The target is the Activator of Hsp90 ATPase homologue 1/2-like C-terminal domain-containing protein from Nocardiaceae.

Target sequence: MTDELTVRRVIDAPPASVFTALANPEVQAAIDGSEMLRGAIDPMPLTAVGDTFAMDMYQPELGEYVMENTVFVFEQDRRIGWIPRRQGMDPRGTRWSWELEESAQDRTALTQVYDWSRVTDPEFRAMAGFPRVTEEQIVATMRRLAEHLGVTVED

Starting binder: MEELRRRFEELQRRLKAVAATPPGEMSEEEVVAELKDLAYEAKRLILELMAEFPGSEDPEVQELLESMLRSLNGIMTLLFGDDKVSLSSFSPN

Predicted complex (target, then binder):
Amino acid sequence: MTDELTVRRVIDAPPASVFTALANPEVQAAIDGSEMLRGAIDPMPLTAVGDTFAMDMYQPELGEYVMENTVFVFEQDRRIGWIPRRQGMDPRGTRWSWELEESAQDRTALTQVYDWSRVTDPEFRAMAGFPRVTEEQIVATMRRLAEHLGVTVED
Amino acid sequence: MEELRRRFEELQRRLKAVAATPPGEMSEEEVVAELKDLAYEAKRLILELMAEFPGSEDPEVQELLESMLRSLNGIMTLLFGDDKVSLSSFSPN
Repeated sequence: MTDELTVRRVIDAPPASVFTALANPEVQAAIDGSEMLRGAIDPMPLTAVGDTFAMDMYQPELGEYVMENTVFVFEQDRRIGWIPRRQGMDPRGTRWSWELEESAQDRTALTQVYDWSRVTDPEFRAMAGFPRVTEEQIVATMRRLAEHLGVTVED
Repeated sequence: MEELRRRFEELQRRLKAVAATPPGEMSEEEVVAELKDLAYEAKRLILELMAEFPGSEDPEVQELLESMLRSLNGIMTLLFGDDKVSLSSFSPN
């Protein structure tokens, strides 16, 4: 698909352990690695489509701001994803998701998908420079997730 | 360089103002329109700086360019709400 970036690696943990970590906004904040993210706001484990979680953000050009995510897919131990937006605004169409497949006993084929197919405004598509992240940044997040779980990322 | 700095300083002021605007004080359409205008101006400033000082290694030019790129990244962050944004994924072209 021309409107997504997909990155796949094997992580040495069972899908349930990986999914529990990914469904935890505190863990998401810890593994993110961006210099803009200050932490999760009142984090609660995610349990269903429609759940939200918010991140306290800062950058010198903007000051403090809040980003919110709304879960659009929640398939226990298999798939979790969300739609980001600036607090108080409608989403622009980008989506993030994680897909998990048991690849061997106690190992997970872990895929992150960044999808901009729903960004329909031609000006946004022309100016945004999608994908707005690199494969290396996604792999770095996967490595920080592995560190959190006490395991390694292969490949 | 002075004119580019003046225009960039005005862009920075406008960006901070729209970023600081409480939800509901401006309509979403007004916020989006302002952010689009700022993105176009940022791209113009970047291209003009690069055209005026092609291949420059002057630290002052490099610092200004980096600041302009960070501002463009900030504009896109506010539009899309992404929490993972890299300057390396931007192209001024």

Every structure and binding outcome here is a computed prediction; nothing has been measured experimentally.

## Design 1: Y40R/M76F

The starting binder is the first reference, the design to beat. Its Y40, on helix 2, hydrogen-bonds to target E123 and rests against M127. Its M76, on helix 3, touches target M127, A128 and R132. Does Y40R/M76F help or hurt?

Prediction: It helps. R40 forms a salt bridge with target E123, while F76 lies against target F124, M127 and A128. Charge pairing and an aromatic ring on a hydrophobic patch could both contribute. This design becomes the reference.

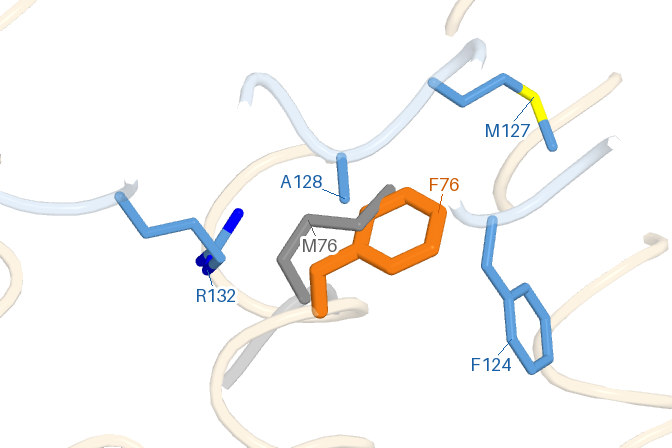
M76F beside target F124, M127, A128 and R132, with the old side chain gray, the new one orange and target residues blue. Here and below, any dashes link polar atoms that lie close in one sampled model; the description keeps to bonds found in a majority of the models.

## Design 2: G74A/G81A/V85D

Binder G74, on helix 3, only grazes target Q59 and L62. In the following loop, G81 skims target M67 and P84 to R86, and V85 skims target M36, R132 and Q137. With G74A/G81A/V85D, is binding tightened or loosened?

Prediction: Tightened, by the look of it. A74 meets target E61 and L62, A81 meets target P84 and R85, and D85's backbone hydrogen-bonds to target Q137. The alanines may fill small gaps and stiffen the chain, though no change is tested alone. This becomes the reference, carrying all five changes.

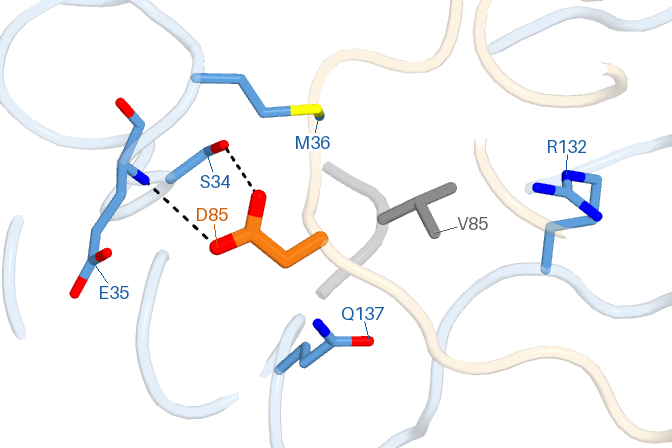
V85D beside target S34, E35, M36, R132 and Q137.

## Design 3: A19K/T77I

Binder A19, on helix 1, touches target L62 and makes a backbone hydrogen bond to R86. On helix 3, T77 touches target M36 and hydrogen-bonds to R132. True or false: A19K/T77I strengthens binding.

Prediction: False; binding gets much weaker. The binder shifts, K19 only brushes target E61, and I77 lies against target L62. Binder L15 and K16 lose their contacts too. Lysine may be too long here, and isoleucine cannot replace threonine's side-chain hydrogen bond.

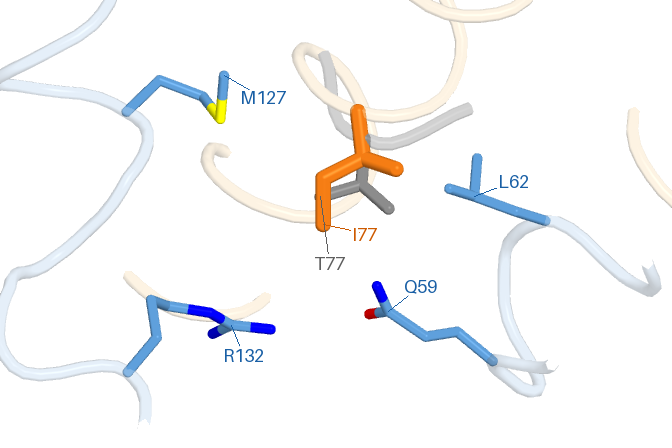
T77I near target Q59, L62, M127 and R132, with the reference superimposed on the new pose.

## Design 4: K36F/R70K/L79F

Binder K36, on helix 2, forms a salt bridge with target D121 and touches E123 and F124. On helix 3, R70 pairs with target E61, and L79 touches target R92 and F124. Is the K36F/R70K/L79F variant's binding stronger or weaker?

Prediction: Neither; about equal. F36 rests on target F124, K70 hardly reaches target E61, and F79 keeps leucine's partners. The lost salt bridges may be dispensable, or aromatic packing may compensate. The reference stays.

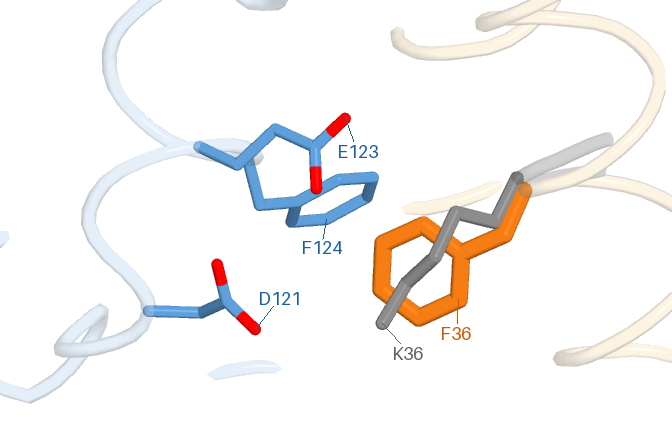
K36F beside target D121, E123 and F124.

## Design 5: F76M/A81G/S89P

Two positions revert: binder F76, against target F124, M127 and A128, and A81, against target P84 and R85. Binder S89, in the tail, just brushes target G129. Is F76M/A81G/S89P deleterious to binding?

Prediction: Yes, deleterious. M76 trades target F124 for R132, G81 makes only glancing contact, and P89 has no lasting partner. Binder K84 also loses its bonds to target D32 and T141. The result suggests that F76, A81 or both provide useful packing.

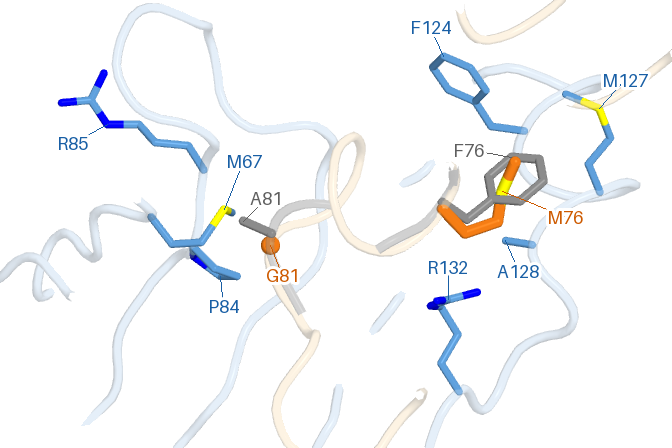
F76M and A81G among target M67, P84, R85, F124, M127, A128 and R132.

## Design 6: F76Y/D82R/D85I

Binder F76 covers the target's hydrophobic patch around F124. In the loop, D82 pairs with target R132, and D85's backbone bonds to target Q137. Does F76Y/D82R/D85I help or hurt?

Prediction: It hurts badly. The binder docks differently, with Y76 hydrogen-bonding to target E123 and touching M127. Neither R82 nor I85 holds a contact. Charge reversal opposite target R132 is a plausible cause, though the altered pose makes blame hard to assign.

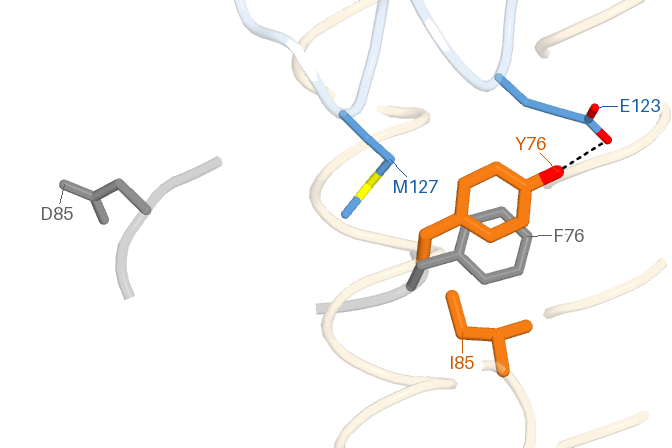
F76Y and D85I with target E123 and M127, the reference overlaid on the new pose.

## Design 7: L15F/K84Y

Binder L15, on helix 1, sits against target L62. Loop residue K84 pairs with target D32, touches V133 and hydrogen-bonds to T141. With L15F/K84Y, is binding tightened or loosened?

Prediction: Loosened, it seems. F15 touches target E61 and L62, but binder K16 and V18 lose contacts nearby. Y84 lies against target W96, V133 and Q137 and keeps the T141 bond. Its added packing may not repay the lost salt bridge, or F15 may crowd helix 1.

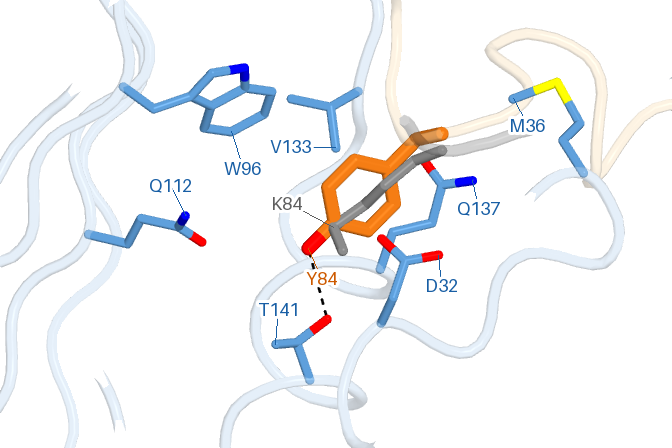
K84Y among target D32, M36, W96, Q112, V133, Q137 and T141.

## Design 8: K36L/F76S/A81H

Binder K36 pairs with target D121, F76 rests on target F124, M127 and A128, and A81 sits against target P84 and R85. True or false: K36L/F76S/A81H strengthens binding.

Prediction: False; binding gets far weaker. L36 touches target E123, F124 and M127, and H81 reaches widely, hydrogen-bonding to the target's R86 backbone. S76, however, scarcely meets the target, and binder N73 and T77 lose their bonds to target R132. Uncovering the hydrophobic patch probably costs more than any new contacts return.

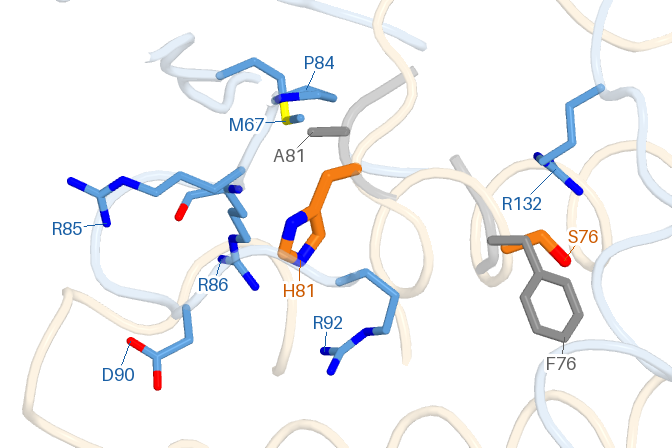
A81H and F76S with target M67, P84, R85, R86, D90, R92 and R132.

## Design 9: K36R/S89D

Binder K36 sits by the target's acidic D121 and E123, while S89 grazes target G129. Is the K36R/S89D variant's binding stronger or weaker?

Prediction: Neither; about the same. R36 forms salt bridges with both acids, and D89 has no steady partner. As in design 4, charge pairing at position 36 seems to matter little. The reference stays.

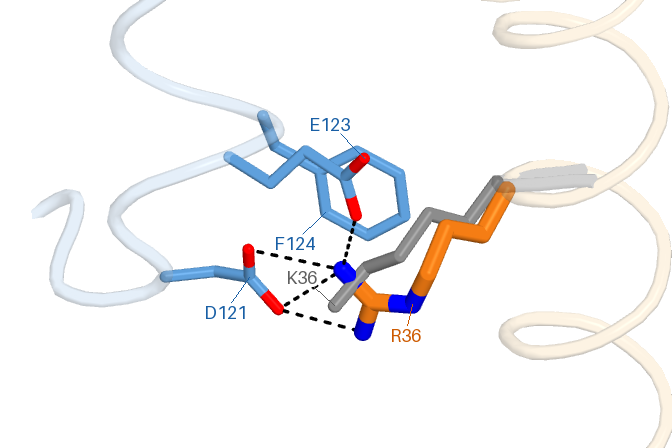
K36R beside target D121, E123 and F124.

## Design 10: L15Y/R40Q

Binder L15 contacts target L62, and R40 pairs with target E123. Is L15Y/R40Q deleterious to binding?

Prediction: Yes, severely. Y15 touches target E61 and L62. Q40 hydrogen-bonds to target E123 and touches M127, but lacks arginine's charge. Binder K16 and T77 lose their bonds to target P60 and R132. The missing salt bridge and a bulky ring at 15 are both suspects.

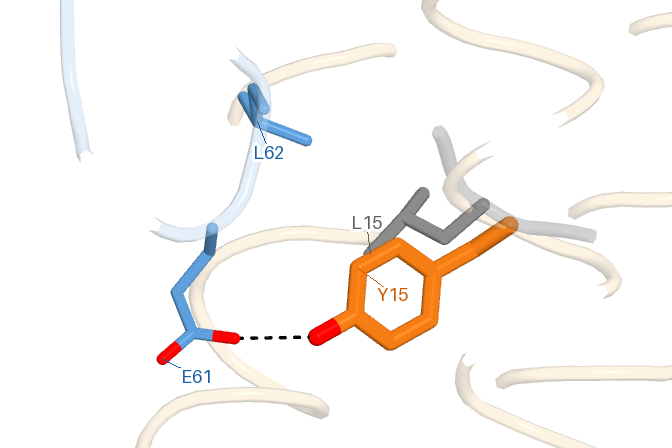
L15Y beside target E61 and L62.

## Design 11: V18G/V31M/F76N

Binder V18, on helix 1, bonds through its backbone to target R86. V31, on helix 2, touches target M89, and F76 occupies the patch around target F124. Does V18G/V31M/F76N help or hurt?

Prediction: It hurts greatly. M31 still touches target M89, but G18 loses the R86 bond, and N76 exchanges packing for a hydrogen bond to the target's M127 backbone. A small polar residue again seems ill suited to 76, and glycine may also loosen helix 1.

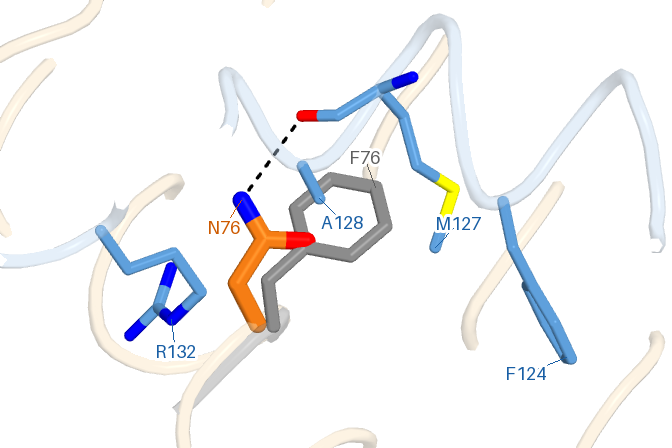
F76N beside target F124, M127, A128 and R132.

## Design 12: P23H/T77N

Binder P23, in the loop after helix 1, skims target Q87 and G88. T77 touches target M36 and bonds to R132. With P23H/T77N, is binding tightened or loosened?

Prediction: Seemingly neither. H23 stays peripheral, and N77 hydrogen-bonds to target Q59 and R132. Binder D83 gains a bond to target S34, while K84 loses its pairing with target D32. Unlike isoleucine, asparagine preserves the R132 bond, which may explain its tolerance. The reference stays.

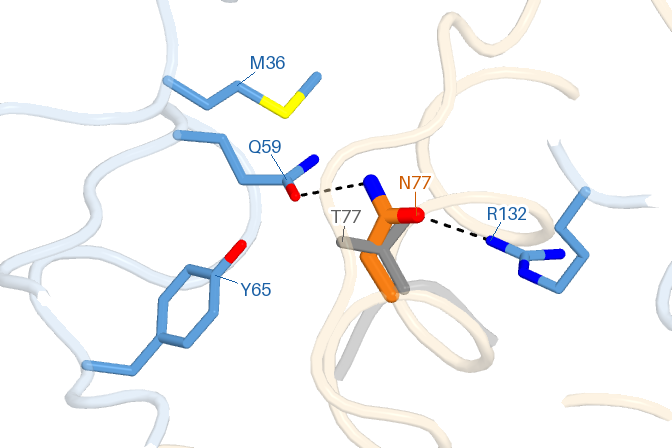
T77N among target M36, Q59, Y65 and R132.

## Design 13: V18M/E28L

Binder V18's backbone bonds to target R86. E28, on helix 2, touches target M89, pairs with R92 and bonds to the backbone of D90, despite their like charges. True or false: V18M/E28L strengthens binding.

Prediction: False; binding gets weaker. M18 retains the backbone bond, while L28 merely rests on target M89 and D90. Glutamate's polar bonds probably outweigh its repulsion from D90.

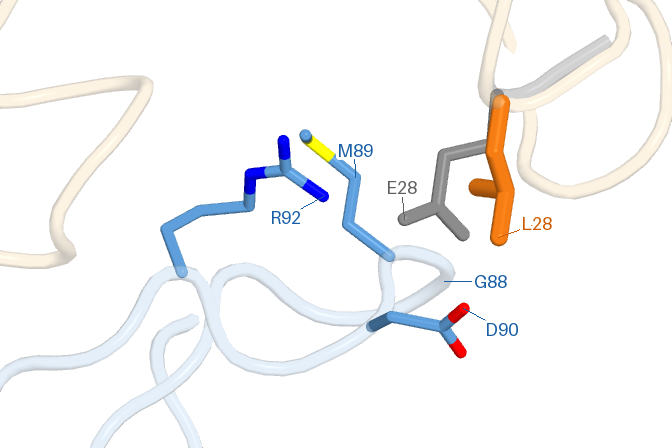
E28L beside target G88, M89, D90 and R92.

## Design 14: L15Y/A39I/K84Y

Binder L15 touches target L62, A39 on helix 2 touches target M127, and K84 bonds to target D32 and T141. Is the L15Y/A39I/K84Y variant's binding stronger or weaker?

Prediction: Much weaker. Y15 meets target E61 and L62, I39 stays on target M127, and Y84 turns to target W96 and Q112, abandoning D32 and T141. Binder K16 and A19 lose hydrogen bonds. Helix 1 loses contacts with every ring tried at 15, which suggests crowding.

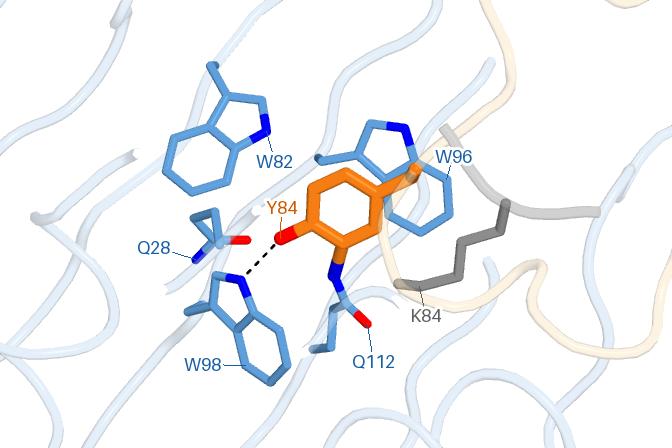
K84Y with target Q28, W82, W96, W98 and Q112, the reference superimposed on the new pose.

## Design 15: A39G/F76L/D82N

Binder A39 touches target M127, F76 reaches target F124, and D82 pairs with target R132. Is A39G/F76L/D82N deleterious to binding?

Prediction: Yes, deleterious. G39 hardly touches target M127. L76 meets target M127, A128 and R132 but misses F124. N82 stays beside R132 without a salt bridge, and binder N73 and T77 lose their bonds to it. Reduced packing and lost charge may both contribute.

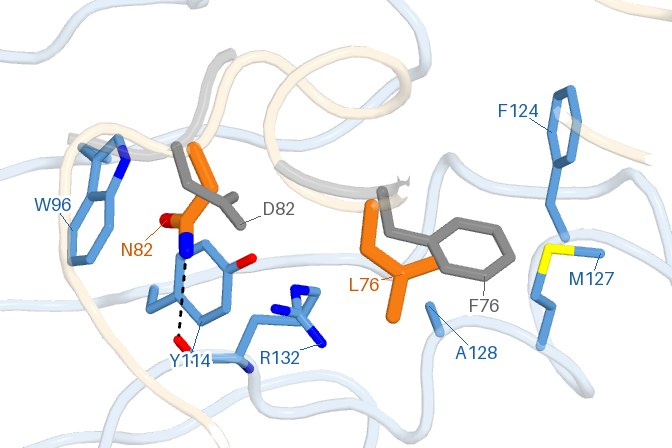
F76L and D82N with target W96, Y114, F124, M127, A128 and R132.

## What this target wants

The best predicted binder is design 2, carrying Y40R/G74A/M76F/G81A/V85D, and its interface is modelled with confidence.

Final binder: MEELRRRFEELQRRLKAVAATPPGEMSEEEVVAELKDLAREAKRLILELMAEFPGSEDPEVQELLESMLRSLNAIFTLLFADDKDSLSSFSPN

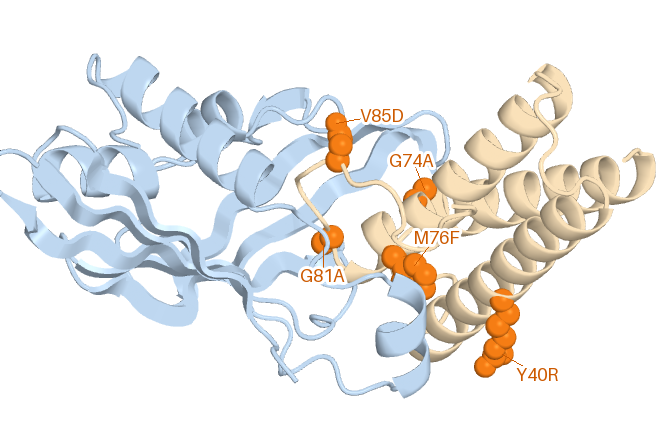
The final complex, with the target pale blue, the binder pale orange and side chains that differ from the start as orange spheres.

Changes always came in groups, so preferences at single positions are inferences. The predictions favor phenylalanine at binder position 76, against target F124, M127 and A128; every design replacing it fares worse. Binder L78, L79 and F80 supply further hydrophobic packing, and alanines at 74 and 81 appear to fill small gaps.

Around this core, they favor complementary charges: binder E28 with target R92, R40 with target E123, D82 with target R132 and, less certainly, K84 with target D32. Position 77 seems to suit a hydrogen-bonding side chain, threonine or asparagine, facing target R132. D85 accompanies a modelled backbone bond to target Q137. Position 36 accepts arginine or phenylalanine without predicted gain.

The predictions argue against rings at binder position 15, lysine at 19, small polar residues at 76, tyrosine at 84 and loss of the negative charge at 28 or 82.